# Antibody Fv variants against a Bacillota nuclease

Target nuclease sequence: MIENDVEKYLVERIAKIGGLAWKLTSPGISGVPDRIVIYHGKLYFIEVKRPGSKMRKLQEYRRKELGRQGFEVICLDSKKRVDIFIDEMKRGDGK

Starting Fv sequence: VH: EVQLVESGGGLIQPGGSLRLSCVVSGFTINIYSISWIRQAPGKGLEWVSVITSEGDTKYADSVKGRFTISRDSSQNTLYLQMNSLRAEDTAVYYCARRKFSIDAWGQGTLVTVSS VL: DIQMTQSPSPLSASVGDRVTITCQASQDINLYLNWYQQKPGKAPKLLIHDVNYLRAGVPSRFSGSGSGTDFTFTISSLQPEDIATYYCQQKYKSPVTFGGGTKVEIK

Backbone model:
């Protein structure tokens, strides 16, 4: 599974449910998550990786920074993982 | 910082009633599902009840009809009204928040049901 | 309800040992499985969500694997601070259910 195939799949699936999957950049700051996903008043930070890949040191540093601010970075490394993320996001927290 | 703080536990005789409270901070109580989860002394974790962000409630069969979960958004507080208490309800009761996963827990409040 | 079965319980190991805990679901739960750590006298703490994603701040010696019905939680090199009871938990169907727990002790 190639990384950009997973990211493209995420964007397409989010668009189909009426969400936003914007590319995240921060000039002068490296290692920020690849995308922010916005759906029904909630925001998610997404890092897309090749299957089996680990987060690079700078990405891990940014993940810890976001964690200290109360946000988790969601790592998606396959279309199956994208589907699970979408399913959980659509179901909300009401099981 | 997310915090959940339970209170209202204590010693009660069988058949009695208690009301547990859980005051939350760092988020607004009606945004996520909030659950009561209990742990009998020396035992594992047992889900008890949930109130969803939409306000729907669900209960474990063992407490259905006896326990009522509710919330007060103006006080950012979750409640568990426990009626007709039994010895097997003896446990530490946790309130817990669920985003995708249950990711924040209070420290618990002990309920002991003993004659 | 989906039954979650953990083994071993209890588990005793030395500092530096590789520790493995297994969890089996009574039906296919895909990747909807979490691992929690509960230290004595404390509330449970989420360590790993969705099988193998470590929560921020969780040491890299913790890991998870599996899918479907069979899941594994591993501590690659046991540390004294890892004394705790570990629970798996499915979030595939309501109600969420927990395994019976595995108490890990240092010899």

Residues are numbered sequentially along each chain, not by an antibody scheme. The site includes a hydrophobic patch of target Tyr44, Ile74, Phe85 and Met89, and a helix on which target Ile84 lies among the charged Lys80, Arg81, Asp87 and Glu88. At the start, CDR-H3 meets the patch, the light-chain loops meet the helix and nearby residues, and the other heavy-chain loops touch the target's C-terminal end.

Every structure and outcome here reflects a computer model's view of the interface, not a laboratory measurement. Each trial mutates the current lead, initially the starting Fv.

Trial 1. Light-chain p.Tyr53Phe alters a CDR-L2 residue that lies against target Cys75 and Arg81, hydrogen bonding to Arg81 and the Cys75 backbone. Predicted engagement of the target is essentially unchanged, and the mutation is not kept. Phenylalanine loses both hydrogen bonds but preserves the packing, which suggests that the hydroxyl is dispensable.

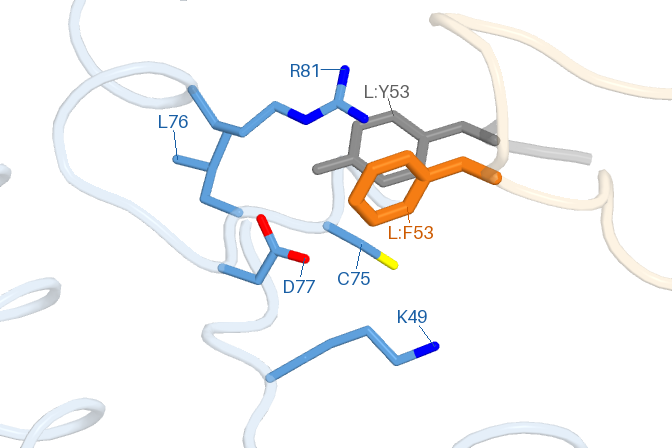
Light-chain p.Tyr53Phe beside target Cys75 and Arg81, with the old side chain gray, the new one orange and target residues blue. Throughout, dashed lines are the polar contacts of just the one model drawn; the text follows the consensus of the predictions, so the two can differ.

Trial 2. Heavy-chain p.Phe100Pro + light-chain p.Tyr53His replaces the same tyrosine and the CDR-H3 ring that contacts target Tyr44, Ile74, Phe85, Glu88 and Met89. Carrying both, the Fv is predicted to bind worse than the current lead. No reliable placement emerges. Proline may distort the loop and leave the patch uncovered, but its effect cannot be separated from histidine's.

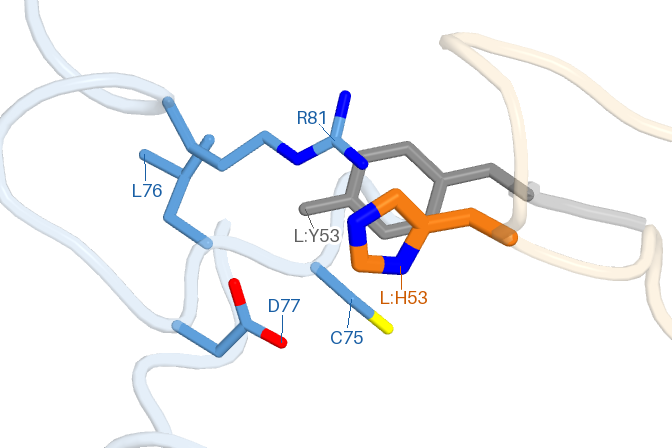
Light-chain p.Tyr53His near target Cys75, Asp77 and Arg81.

Trial 3. Light-chain p.Tyr32Leu removes a CDR-L1 ring that rests on target Ile84 and Glu88 and hydrogen bonds to target Asp87. The variant is predicted to be about as effective a binder as the current lead, which stays. Of those contacts, leucine retains only Ile84, so nonpolar contact there may suffice.

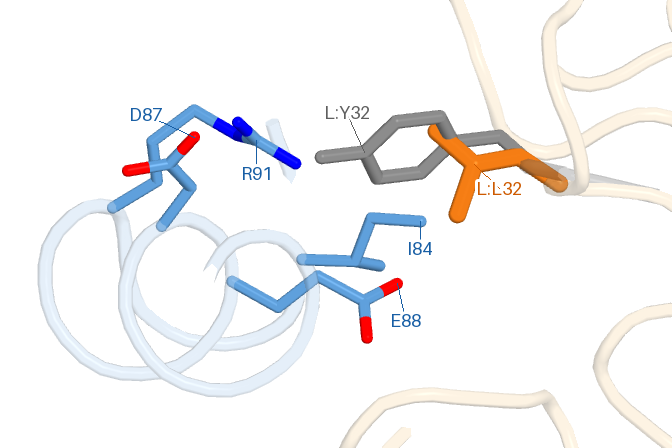
Light-chain p.Tyr32Leu with target Ile84, Asp87 and Glu88.

Trial 4. Light-chain p.Asn30Asp changes a CDR-L1 amide that hydrogen bonds to target Lys80. Predicted engagement intensifies, and this variant becomes the current lead. Aspartate forms a salt bridge with the same lysine. The likely benefit is a complementary charge added with almost no change in shape.

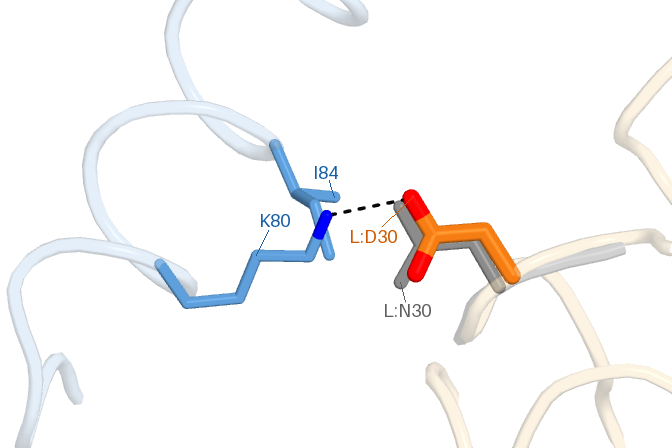
Light-chain p.Asn30Asp with target Lys80 and Ile84.

Trial 5. Heavy-chain p.Phe100Glu + light-chain p.Asn52Asp replaces the ring at the hydrophobic patch and a CDR-L2 amide that hydrogen bonds to target Arg81. With these acids, the Fv is expected to bind worse than the current lead. Light-chain Asp52 gains a salt bridge to target Arg81, while heavy-chain Glu100 touches only target Ile74. Putting charge on a nonpolar surface probably costs more than the bridge returns, although neither mutation is tested alone.

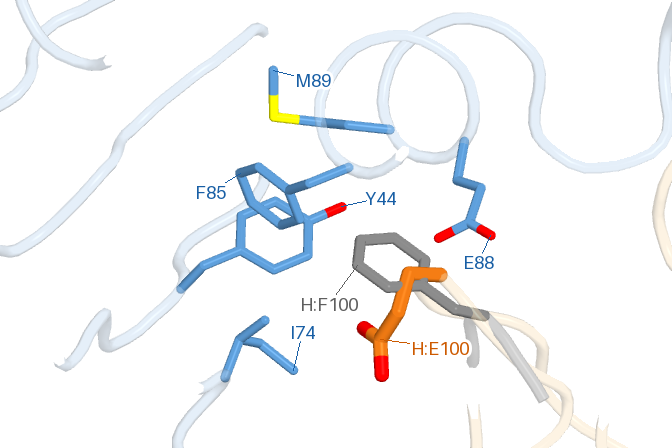
Heavy-chain p.Phe100Glu among target Tyr44, Ile74, Phe85 and Met89.

Trial 6. Light-chain p.Tyr32Phe removes the hydroxyl from the tyrosine that, in the starting Fv, bonds to target Asp87 and covers target Ile84. The variant is a far weaker predicted binder than the current lead, with no dependable binding geometry. Losing the hydroxyl is an incomplete explanation, since leucine also lacks it and is tolerated in the starting background. The contacts do not resolve the difference.

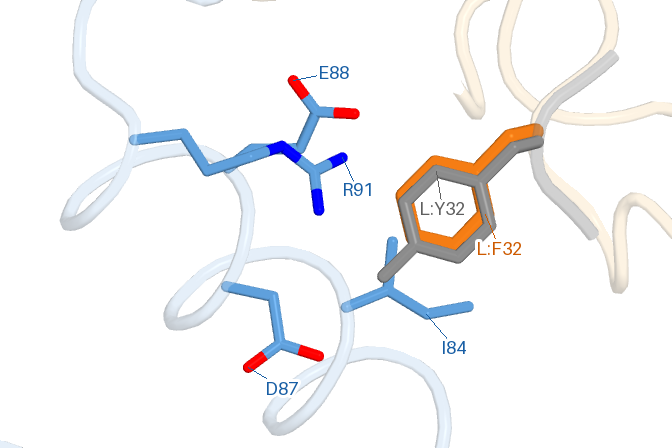
Light-chain p.Tyr32Phe with target Ile84, Asp87 and Glu88.

Trial 7. Light-chain p.Leu31Arg changes a CDR-L1 residue nestled against target Arg81 and Ile84. Predicted engagement wanes sharply, and the Fv cannot be placed with confidence. A long cation plausibly suits neither the nonpolar target Ile84 nor the positive charges of target Lys80 and Arg81.

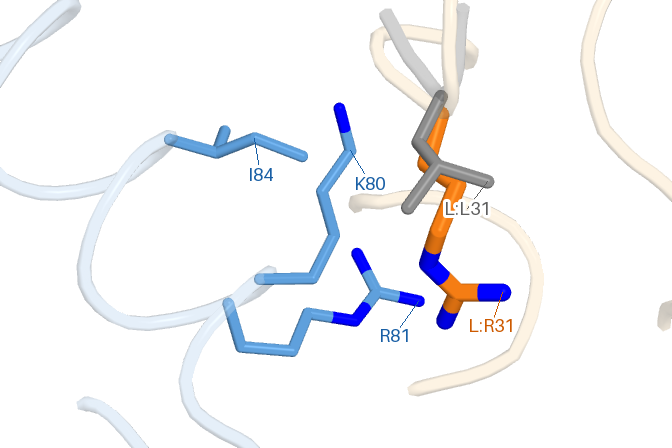
Light-chain p.Leu31Arg, laid onto the earlier design's pose, with target Lys80, Arg81 and Ile84.

Trial 8. Light-chain p.Leu31His replaces the same leucine at target Arg81 and Ile84. Carrying histidine, the Fv is predicted to bind far worse than the current lead, and its position is again uncertain. Because histidine is mostly neutral, repulsion is unlikely to explain both results. The loss of leucine's aliphatic fit is a likelier common cause.

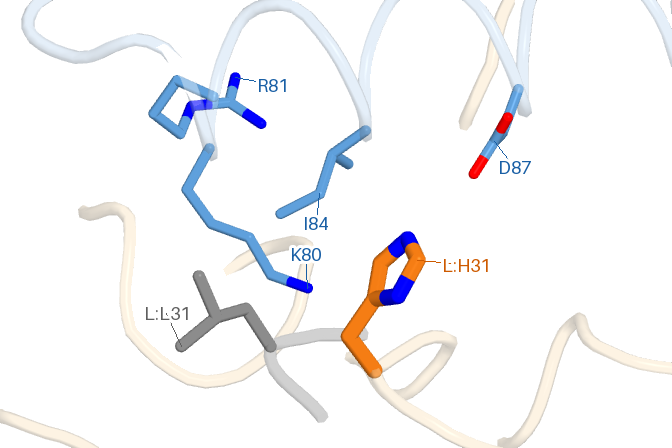
Light-chain p.Leu31His with target Lys80, Arg81 and Ile84.

Trial 9. Light-chain p.Tyr53Asp + p.Arg55Leu changes two CDR-L2 residues: the tyrosine lies on target Cys75 and bonds to its backbone, and the arginine grazes target Arg63. The variant is a weaker predicted binder than the current lead. Aspartate forms a salt bridge with target Arg63, and leucine only brushes target Glu72. The bridge may not repay the lost ring packing, though either mutation could contribute.

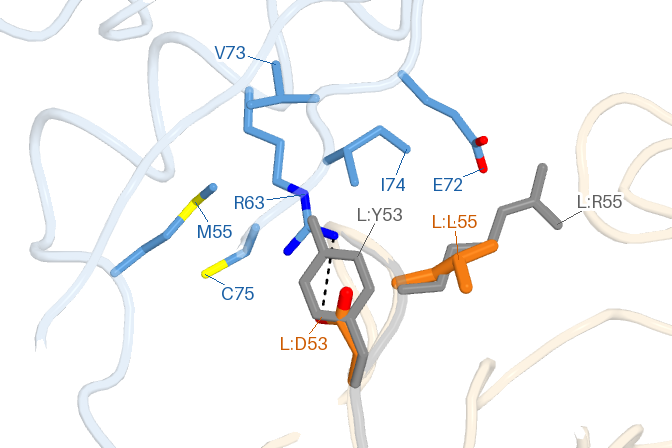
Light-chain p.Tyr53Asp + p.Arg55Leu with target Arg63, Glu72 and Cys75.

Trial 10. Light-chain p.Lys91Leu replaces a CDR-L3 lysine that makes a salt bridge to target Glu88 and a backbone hydrogen bond to target Arg91. Predicted engagement stays about level, so the current lead stands. The backbone bond survives without the bridge. The Fv shifts, gaining heavy-chain contacts with target Gly92 to Gly94 as heavy-chain Phe100 leaves target Phe85 and Glu88, so gains and losses may cancel.

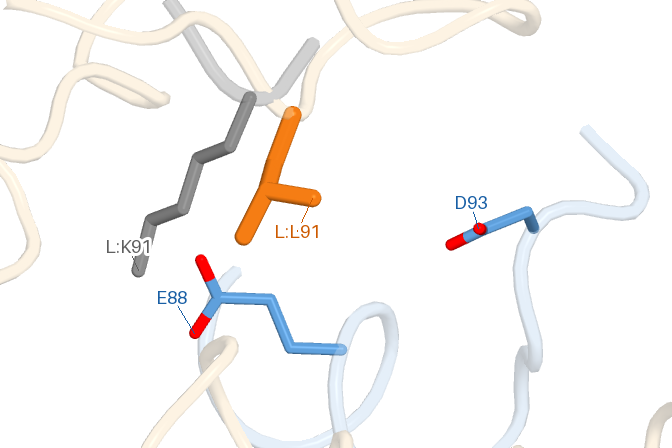
Light-chain p.Lys91Leu with target Glu88 and Asp93.

Trial 11. Heavy-chain p.Lys99Asn shortens a CDR-H3 residue that hydrogen bonds to the backbone of target Gly70. The Fv is expected to bind much like the current lead, and the mutation is not kept. Asparagine scarcely reaches target Glu72, but heavy-chain Arg97 now bonds to the target Gly70 backbone, perhaps compensating.

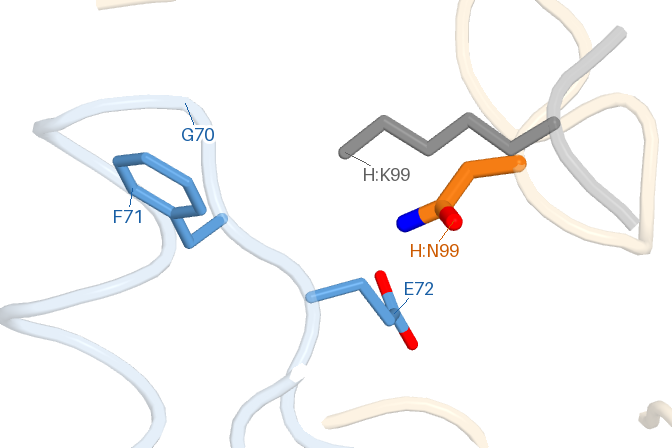
Heavy-chain p.Lys99Asn with target Gly70, Phe71 and Glu72.

Trial 12. Light-chain p.Asp30Tyr replaces the acid paired with target Lys80. The variant is a far weaker predicted binder than the current lead, and no trustworthy arrangement emerges. Uncharged asparagine is accommodated here in the starting Fv, so tyrosine's bulk probably matters as well as the lost charge.

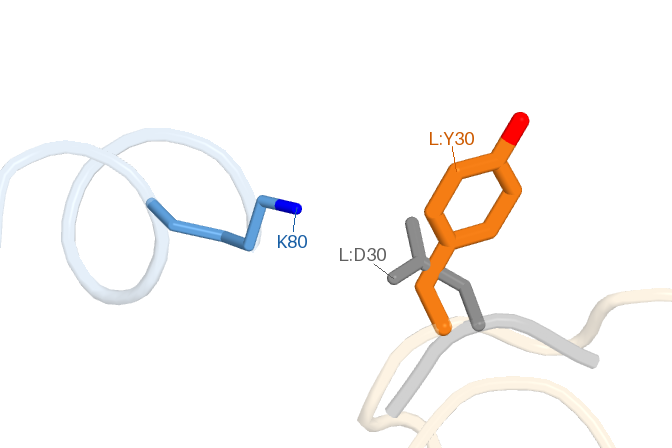
Light-chain p.Asp30Tyr beside target Lys80.

Trial 13. Light-chain p.Lys91Tyr substitutes a ring for the lysine linked to target Glu88 and Arg91. Predicted engagement falls steeply, leaving the Fv without a well-defined position. Since leucine gives up the charge at little apparent cost, the likelier problem is fitting a large, rigid ring.

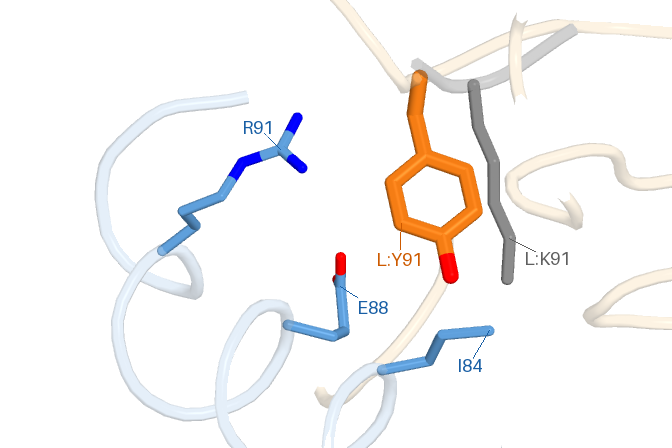
Light-chain p.Lys91Tyr with target Ile84, Glu88 and Arg91.

Trial 14. Light-chain p.Ala56Ile + p.Lys91Gln changes that lysine and a CDR-L2 alanine touching target Arg63. Carrying both, the Fv is predicted to bind better and becomes the current lead. Isoleucine spans target Arg63, Lys64 and Glu72 and adds a backbone hydrogen bond to Glu72, while glutamine hydrogen bonds to target Glu88. The Fv shifts, and heavy-chain Phe100 loses target Tyr44. Broader packing and a retained polar link may both help, but neither mutation can be credited alone.

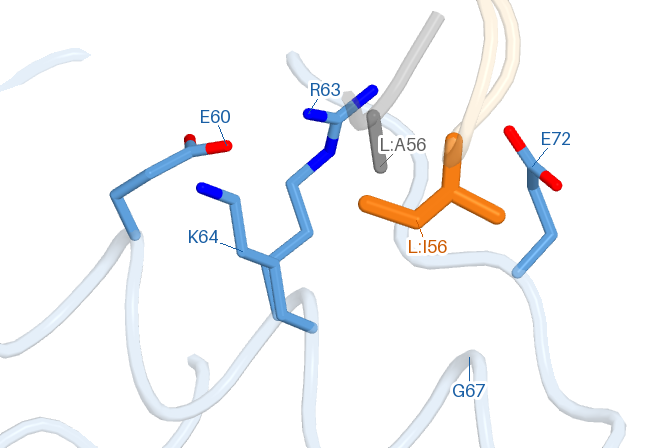
Light-chain p.Ala56Ile with target Arg63, Lys64 and Glu72.

Trial 15. Heavy-chain p.Phe100Leu replaces a ring that now touches only target Glu72 and Ile74. The variant is a stronger predicted binder and becomes the current lead. Leucine reaches target Tyr44, Ile74, Phe85, Glu88 and Met89, as phenylalanine does in the starting Fv. The smaller, more flexible side chain probably fits the patch better in this altered background.

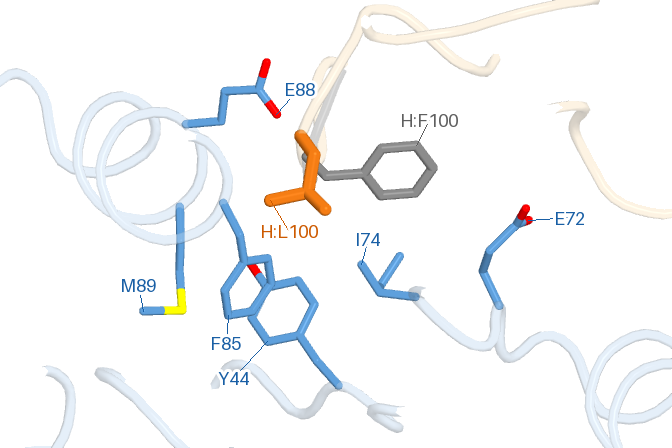
Heavy-chain p.Phe100Leu among target Tyr44, Ile74, Phe85 and Met89.

Trial 16. Heavy-chain p.Ser53Tyr + p.Leu100Tyr replaces that leucine on the patch and a CDR-H2 serine that hydrogen bonds to target Asp93. Predicted engagement wanes greatly. Heavy-chain Tyr53 rests on target Lys42 instead. Heavy-chain Tyr100 hydrogen bonds to target Glu88 but misses target Tyr44 and Met89. Poorer coverage of the patch, the lost serine bond or both may be responsible.

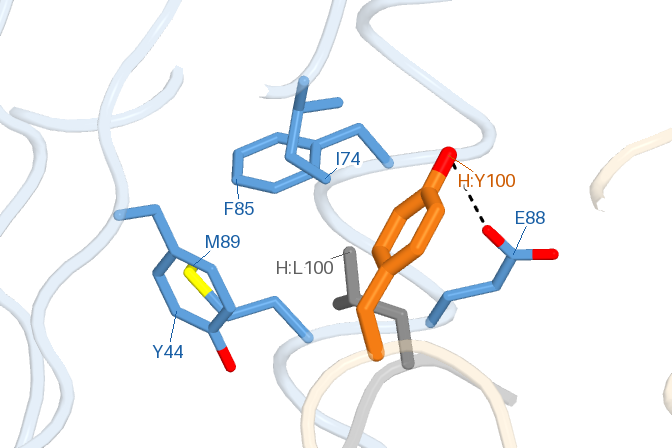
Heavy-chain p.Leu100Tyr among target Tyr44, Ile74, Phe85, Glu88 and Met89.

Trial 17. Light-chain p.Asn52Tyr + p.Tyr53Trp enlarges two residues that hydrogen bond to target Arg81, the second also contacting target Cys75. Carrying the pair, the Fv is expected to bind worse than the current lead. Both new rings touch target Arg81 without bonding to it. Tryptophan keeps the bond to the target Cys75 backbone and reaches target Ile74, Leu76, Ile84 and Phe85, but light-chain Leu31 and Leu54 lose target Arg81 and Arg63, respectively. The extra packing seemingly fails to offset the displaced contacts.

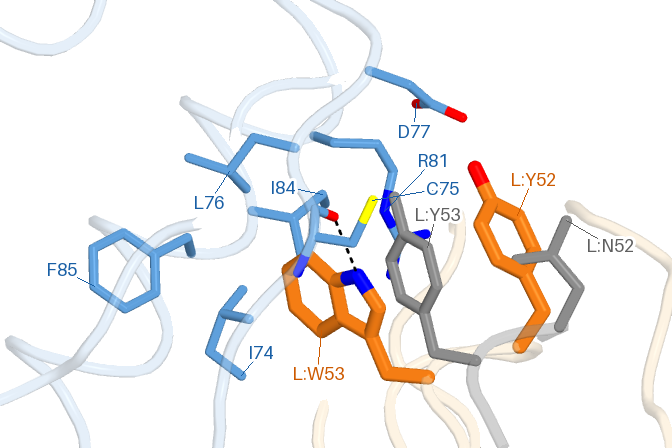
Light-chain p.Asn52Tyr + p.Tyr53Trp with target Ile74, Cys75, Arg81 and Phe85.

Trial 18. Heavy-chain p.Lys99Arg changes a lysine that now only skims target Glu88. The variant is a far weaker predicted binder than the current lead. Arginine finds no lasting partner on the target, and the Fv moves, breaking light-chain contacts with target Arg63, Cys75 and Arg81. The effect appears indirect, and the contacts do not explain what drives the movement.

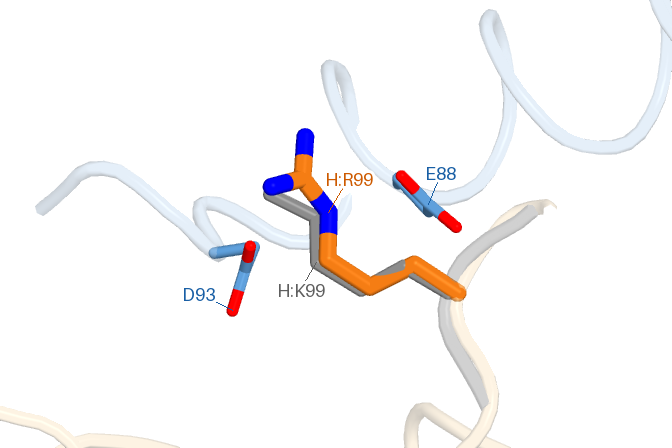
Heavy-chain p.Lys99Arg, with the old binder laid onto the new pose, near target Glu88 and Asp93.

The best design overall comes from trial 15: VH: EVQLVESGGGLIQPGGSLRLSCVVSGFTINIYSISWIRQAPGKGLEWVSVITSEGDTKYADSVKGRFTISRDSSQNTLYLQMNSLRAEDTAVYYCARRKLSIDAWGQGTLVTVSS VL: DIQMTQSPSPLSASVGDRVTITCQASQDIDLYLNWYQQKPGKAPKLLIHDVNYLRIGVPSRFSGSGSGTDFTFTISSLQPEDIATYYCQQQYKSPVTFGGGTKVEIK

It carries light-chain p.Asn30Asp + p.Ala56Ile + p.Lys91Gln and heavy-chain p.Phe100Leu. It is predicted to bind far better than the starting Fv, and its interface is modelled with confidence.

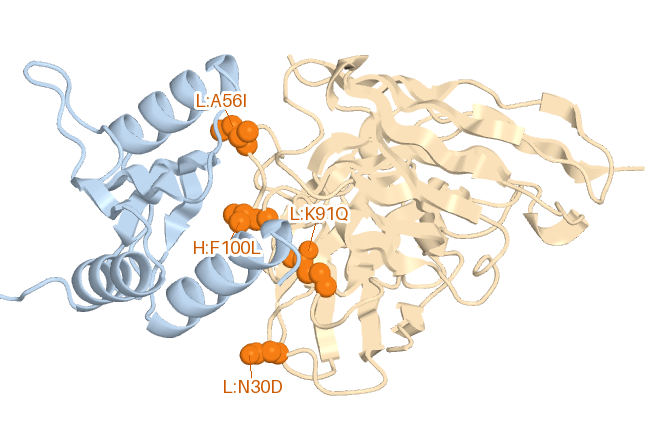
The final complex, with the target pale blue, the binder pale orange and side chains that differ from the start as orange spheres.

The predictions favor moderately sized hydrophobic side chains: leucine at heavy-chain 100 on the patch around target Ile74 and Phe85, and leucine at light-chain 31 against target Ile84. Around them, they favor a small acid at light-chain 30 for target Lys80, and tyrosine or phenylalanine at light-chain 53 over target Cys75 and Arg81. Light-chain Ile56 and Gln91, facing target Arg63 and Glu88 respectively, are supported as a pair. Light-chain Tyr32 is safest retained, given the mixed results of replacing it.

The predictions disfavor polar or cationic replacements at light-chain 31 and bulky rings at light-chain 30 and 91. On evidence from paired mutations only, they also disfavor proline, glutamate or tyrosine at heavy-chain 100, and enlarging light-chain 52 and 53. Even conservative changes, such as light-chain p.Tyr32Phe and heavy-chain p.Lys99Arg, can carry a large predicted cost.